Student: The target is the antitoxin Xre/MbcA/ParS-like toxin-binding domain-containing protein from Salinarimonas ramus: MARGVCGRLDVIRDKGMIPSADLAKIIDASPETVSRWRQGRAHPRPEAERMILQLEYVVEQLSGIYEPAEARLWLFSPQKLLDGATPVDAIRQGRIDDVRRLVDESRDGVYM

The starting nanobody, numbered sequentially, is: EVQLVESGGGLVQAGGSLRLSCVASGITERLYYVAWYRQPPGNERDWVATINDSSTDYADSVKGRFTVSRDNAKNTLYLQMNSLEPEDTATYYCWDIFDFIWGQGTLVTVSS

Computed backbone of the complex, before any changes:
């Protein structure tokens, strides 16, 4: 059972520079709980799975324009277009549509 | 806006098969990250399967019996359920990372 959640957590770690300890804080889970997910001993509940899937999506999109350290900085920095929230906070708050728009703006600004 | 509609549920004898459909409609992006959950009568929602572009993960209880497939041209996800058991009786839900709202689901009843 190493595939699935473990692979998603690896993408988040590698492309977003967000190790399991930071992920645990983001989704309000214990480190032991995240370890159980990585080992395939448990599956995240819907709210946690939502955030994991949404983080994976965002870091995949950012990987086209940012190195992992830059993606991490972007994810944890307050953004004017999010009314001062960080992209991580916006994901936690269920504002993935706002984050998607910001990603699109960042990609457009890079090419303009 | 995106709407996900589950269909294909019904009454089936143990050992039988059903194929559930999850149809996306609206103006938004294609289904990239989708999960199937089920809620047995009187119980919490249990995870069934998760699919993205490159991988599919299954709960141990359904592995080898259930298969997820995708038809991107129709914006449709399928859950093929074989060798059904009474314990598979539940309302089945599909869900993507950009839609937090649980639909009404589709009821599967497996008689012994």
């Amino acid at each position: 059972m190493a595939r699935g959640v473990c692979g998603r957590l690896d993408v988040i770690r590698d492309k977003g520079m967000i190790p399991s300890a930071d992920l645990a804080k983001i989704i309000d889970a214990s480190p032991e709980t995240v370890s159980r997910w990585r080992q395939g001993r448990a599956h995240p509940r819907p709210e946690a799975e939502r955030m994991i899937l949404q983080l994976e999506y965002v870091v995949e999109q950012l990987s086209g324009i940012y190195e992992p350290a830059e993606a991490r900085l972007w994810l944890f920095s307050p953004q004017k277009l999010l009314d001062g929230a960080t992209p991580v906070d916006a994901i936690r708050q269920g504002r993935i549509d706002d984050v998607r728009r910001l990603v699109d703006e960042s990609r457009d600004g890079v090419y303009m | 806006e995106v709407q996900l509609v589950e269909s294909g549920g019904g009454l089936v004898q143990a050992g039988g098969s059903l194929r559930l459909s999850c149809v996306a409609s609206g103006i938004t992006e294609r289904l990239y990250y989708v999960a199937w959950y089920r809620q047995p009568p009187g119980n919490e929602r249990d995870w069934v399967a998760t699919i993205n572009d490159s991988s599919t993960d299954y709960a141990d209880s359904v592995k080898g019996r259930f298969t997820v497939s995708r038809d991107n041209a129709k914006n449709t996800l399928y859950l093929q359920m074989n060798s059904l058991e009474p314990e598979d009786t539940a309302t089945y839900y599909c869900w993507d990372i950009f839609d937090f709202i649980w639909g009404q689901g589709t009821l599967v009843t497996v008689s012994s």

Where do they meet?

Tutor: Mainly along the target's helical stretch from P46 to E60, flanked by G4, R8, H43, I96, D97 and R100. All structures and binding outcomes here are predictions, with no experimental measurements behind them.

Student: Do the binder mutations N52→V, D53→M and F100→L weaken or strengthen the association?

Tutor: They are predicted to strengthen it, and are carried forward. In CDR2, V52 keeps asparagine's contact with target R8, while position 53 makes no lasting contact either way. In CDR3, L100 retains target R50 but loses G94 and I96. Binder salt bridges to R8 and R45 also disappear, so the contacts don't explain the gain.

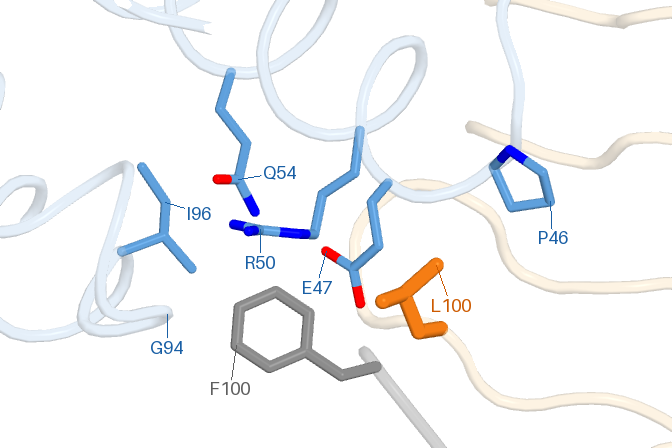
F100→L near target R50, G94 and I96, with the old side chain gray, the new one orange and target residues blue. Dashes in these pictures mark polar contacts in a single prediction; some don't hold up in repeat predictions, and the text doesn't count them.

Student: Would F98→M outcompete the best design so far?

Tutor: No, it is predicted to lose. This CDR3 residue lies against target Q54, Y57 and I96 either way. Binder D99 now approaches target D97, however, and their like charges may repel.

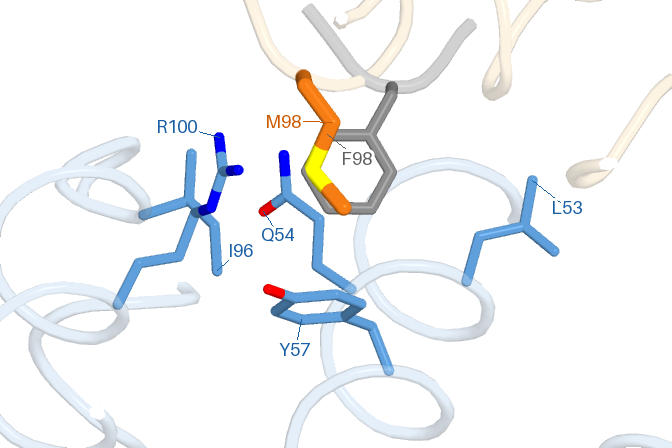
F98→M beside target Q54, Y57 and I96.

Student: Characterise the outcome of I97→S with L100→F.

Tutor: Improved binding is predicted, making this the best design so far. In CDR3, S97 keeps isoleucine's contact with target L53 and adds a backbone hydrogen bond to Q54. The restored F100 extends from target R50 to P46 and E47, and binder W95 gains target E49. Fuller packing may outweigh binder D99 nearing target D97, though neither mutation can take sole credit.

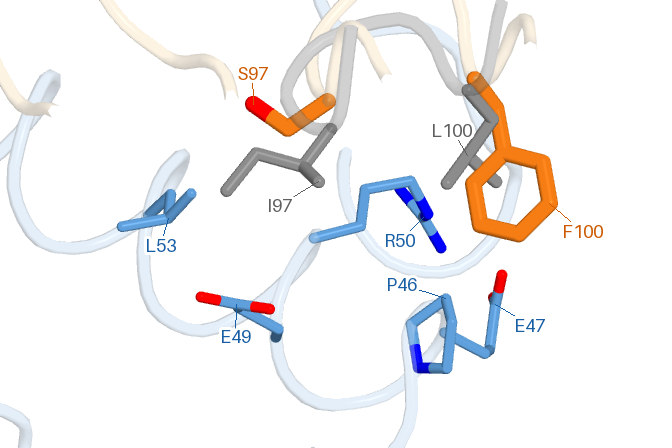
I97→S and L100→F near target P46, E47, R50 and L53.

Student: Do S55→P, D57→Q and F98→Q tighten or loosen binding?

Tutor: They are predicted to loosen it greatly, leaving no reliable pose. In CDR2, S55 only grazes target R8, but D57 forms a salt bridge with it and a hydrogen bond to the G4 backbone. F98 covers target Q54, Y57, I96 and R100. The glutamines remove a charge and a hydrophobic ring, and proline restricts the backbone; any could matter.

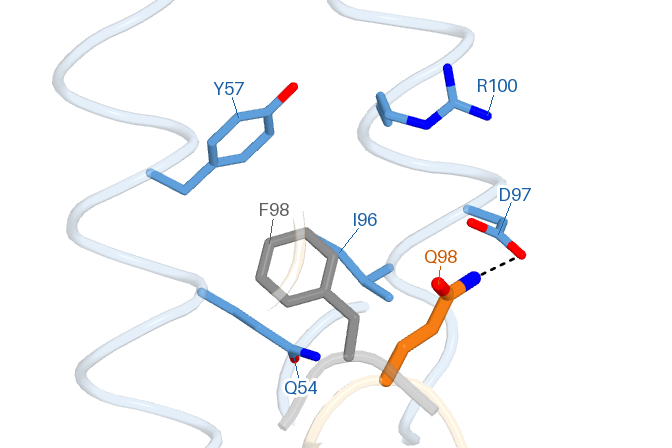
F98→Q near target Y57, I96 and R100.

Student: Would S97→Y beat the best design so far?

Tutor: No, it should lose by far in the model. Tyrosine keeps serine's contacts and adds packing on target E49 and R50, with a hydrogen bond to E49. But binder W95 loses E49, T50 loses L53, and R30 loses its salt bridge to target D97. The large ring probably crowds its neighbours.

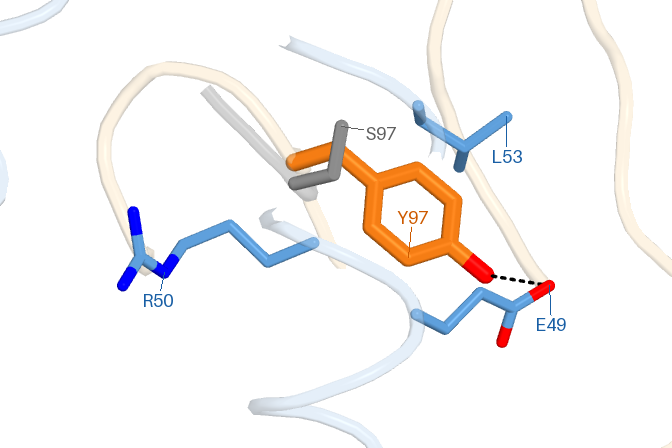
S97→Y beside target E49, R50 and L53.

Student: How would you describe E29→D?

Tutor: Predicted binding is about unchanged, and E29 stays. Both acids at this CDR1 position form a salt bridge with target R100, so the shorter reach seems tolerable.

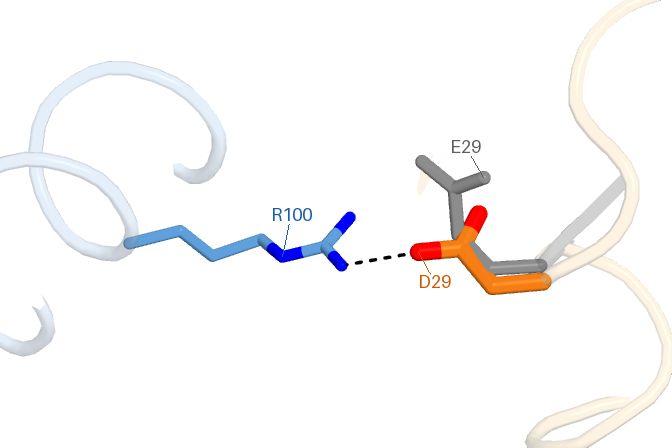
E29→D beside target R100.

Student: Do Y33→E and T50→H strengthen or weaken the association?

Tutor: They greatly weaken it in the prediction, and no dependable pose emerges. Y33 in CDR1 rests on target Y57, while T50 in CDR2 hydrogen bonds to E49 and touches L53. Glutamate may be unwelcome near target E56 and E60, and histidine may be too bulky.

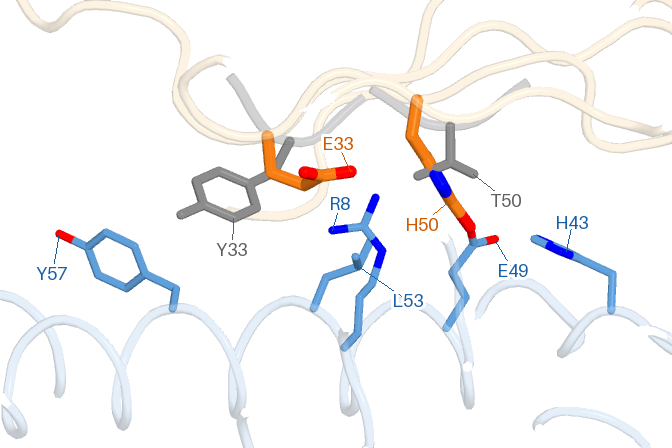
T50→H and Y33→E near target E49, L53 and Y57.

Student: Would F98→M, now alongside S97 and F100, outcompete the best design so far?

Tutor: Yes, it is predicted to win, and is kept. Methionine preserves phenylalanine's packing on target Q54, Y57, I96 and R100 and adds a backbone hydrogen bond to Q54, while binder W95 gains target L53. The same mutation lost beside I97 and L100, so its flexible chain apparently helps only with suitable neighbours.

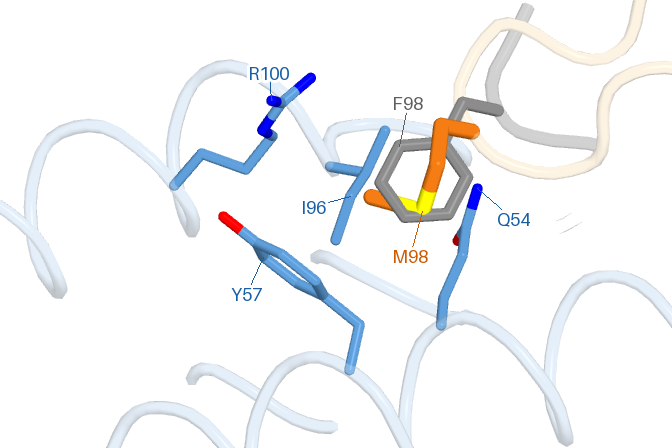
F98→M among target Q54, Y57, I96 and R100.

Student: Characterise Y33→H with D99→N.

Tutor: Impaired binding is predicted. N99 removes the like-charge pairing with target D97 but makes no lasting contact. H33 keeps target Y57 yet loses tyrosine's contact with L53. Binder T50 also loses L53, and M98 its hydrogen bond to Q54. Lost packing may outweigh any electrostatic relief.

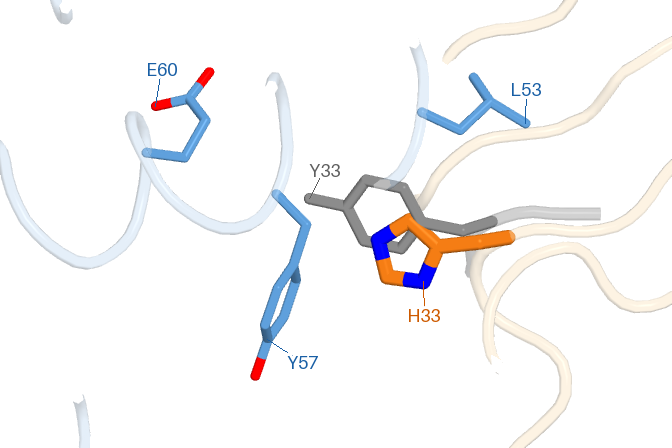
Y33→H near target L53 and Y57.

Student: Does F100→L alone weaken or strengthen binding?

Tutor: It weakens predicted binding sharply. Leucine keeps target R50 but gives up P46 and E47; binder W95 loses L53, and M98 its hydrogen bond. The ring seems to brace CDR3 here. Leucine's earlier success came with two other mutations and different neighbours, so it may have been a passenger.

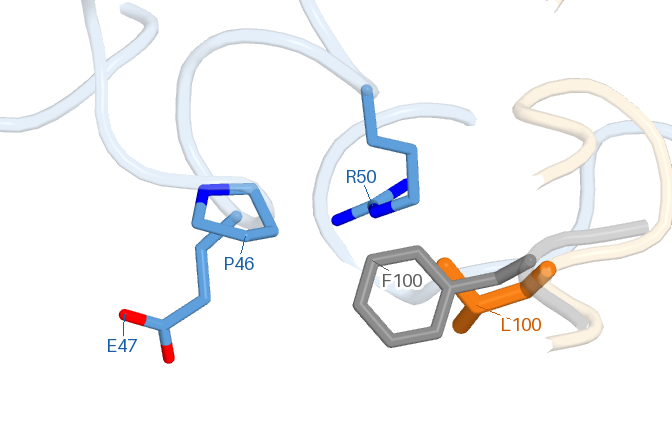
F100→L beside target P46, E47 and R50.

Student: Would Y32→D, V52→L and F100→L together beat the best design so far?

Tutor: No, they are predicted to lose heavily, with no trustworthy pose. Y32 in CDR1 has no stable target contact, and V52 lies against target R8. F100→L is already costly alone, so the other two are hard to judge.

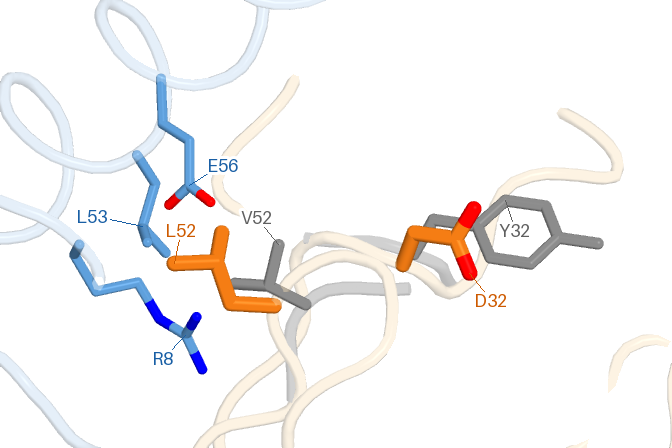
V52→L and Y32→D, overlaid on the earlier design's pose, near target R8, L53 and E56.

Student: What is the outcome of Y33→H, V52→L and S54→G?

Tutor: Severely impaired binding is predicted, without a reliable pose. These alter the side chains on target L53, Y57 and R8, while S54 in CDR2 has no lasting contact. Disturbed packing or a floppier loop could be responsible.

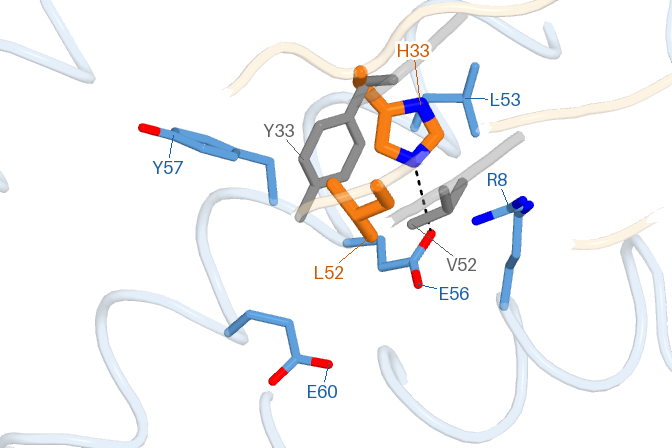
V52→L and Y33→H near target R8, L53 and Y57.

Student: Does Y33→K strengthen or weaken the association?

Tutor: It is predicted to weaken it greatly. Lysine still touches target L53 and Y57 and adds salt bridges to E56 and E60, while binder T50 loses L53. Exposed salt bridges compete with water and probably cannot replace the broad tyrosine ring.

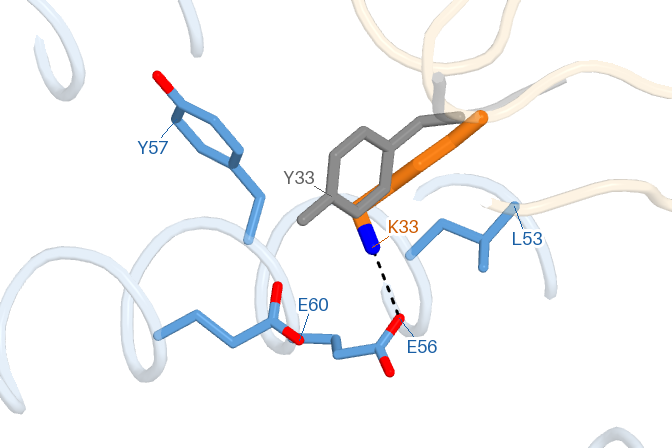
Y33→K among target L53, E56, Y57 and E60.

Student: Would T56→Y, W95→R and F100→Y outcompete the best design so far?

Tutor: No, they lose badly in the model, and the binder sits differently. R95 in CDR3 pairs with target D89, abandoning tryptophan's contacts with P46, E49, R50 and L53. Y100 leaves its patch and only brushes target V88, D89 and R92, while position 56 in CDR2 loses its faint contact with R8. Replacing the central tryptophan with a charge is a plausible cause, though not isolated.

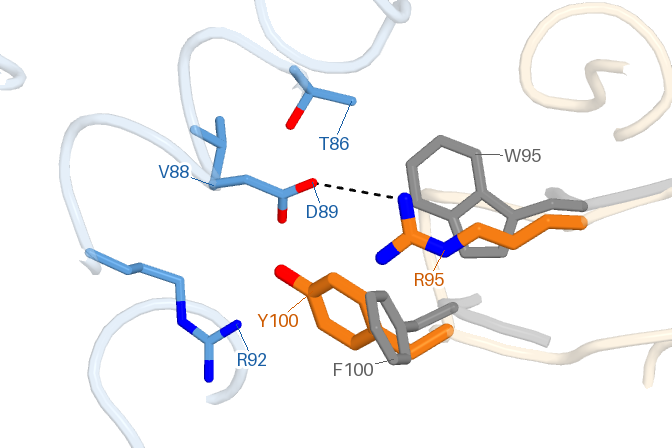
F100→Y and W95→R near target V88, D89 and R92, with the old binder overlaid on the new pose.

Student: Characterise V52→L with D99→N.

Tutor: Predicted binding is greatly impaired, and the pose is uncertain. V52 touches target R8, and D99 lies near target D97. An earlier design with N99 retained a pose, whereas none with L52 does. Leucine may fit poorly, though it never appears alone.

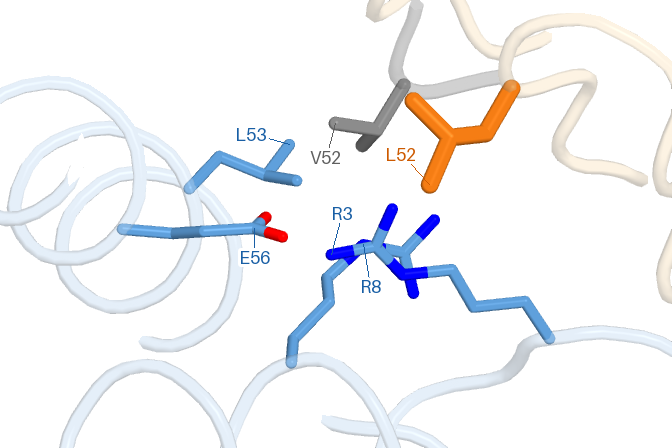
V52→L near target R3, R8 and L53.

Student: Do Y33→P, T50→W and M98→P loosen or tighten binding?

Tutor: They are expected to loosen it drastically, with no credible pose. The original residues together contact target E49, L53, Q54, Y57, I96 and R100. Prolines shrink the packing surface and cannot donate backbone hydrogen bonds, while tryptophan may overfill threonine's space.

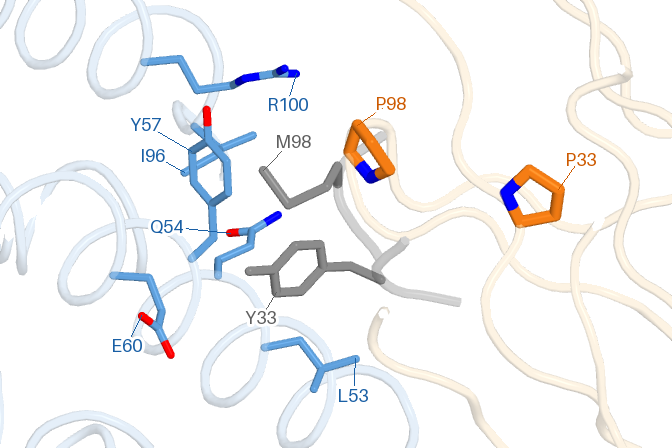
M98→P and Y33→P, overlaid on the earlier design's pose, near target L53, Q54, Y57 and I96.

Student: Which design is best overall?

Tutor: The one carrying N52→V, D53→M, I97→S and F98→M, with F100 restored. It is predicted to bind far better than the start, with a confidently modelled interface: EVQLVESGGGLVQAGGSLRLSCVASGITERLYYVAWYRQPPGNERDWVATIVMSSTDYADSVKGRFTVSRDNAKNTLYLQMNSLEPEDTATYYCWDSMDFIWGQGTLVTVSS

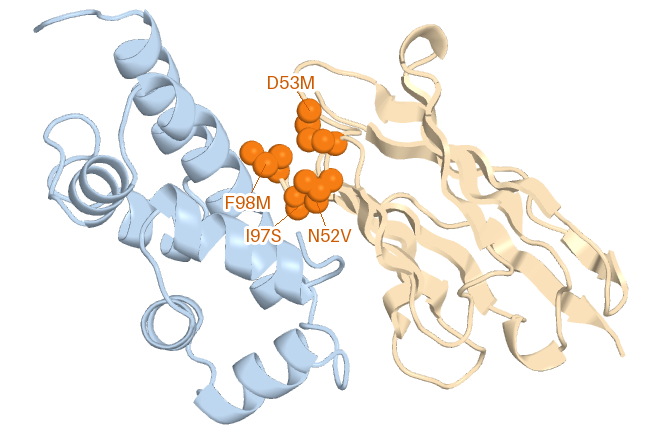
The final complex, with the target pale blue, the binder pale orange and side chains that differ from the start as orange spheres.

Student: What does this target want from a binder?

Tutor: The predictions favor broad packing along its helix: binder Y33 on target L53 and Y57, W95 across P46 to L53, and F100 on P46, E47 and R50. They favor a small residue at binder 97 and, beside S97 and F100, methionine at 98, with both backbones hydrogen bonding to target Q54.

Around that core, the best design keeps binder Y37 and T50 hydrogen bonded to target E49, W47 on H43, W102 on P46, and V52 and acidic D57 against R8, though their individual contributions are untested.

The predictions argue against bulk at binder 97, leucine at 100, and trading the ring at 33 for a charge. Less certainly, they disfavor enlarging 50 or 52, charging 95, and introducing loop prolines. Extra salt bridges or hydrogen bonds do not appear to repay disrupted packing.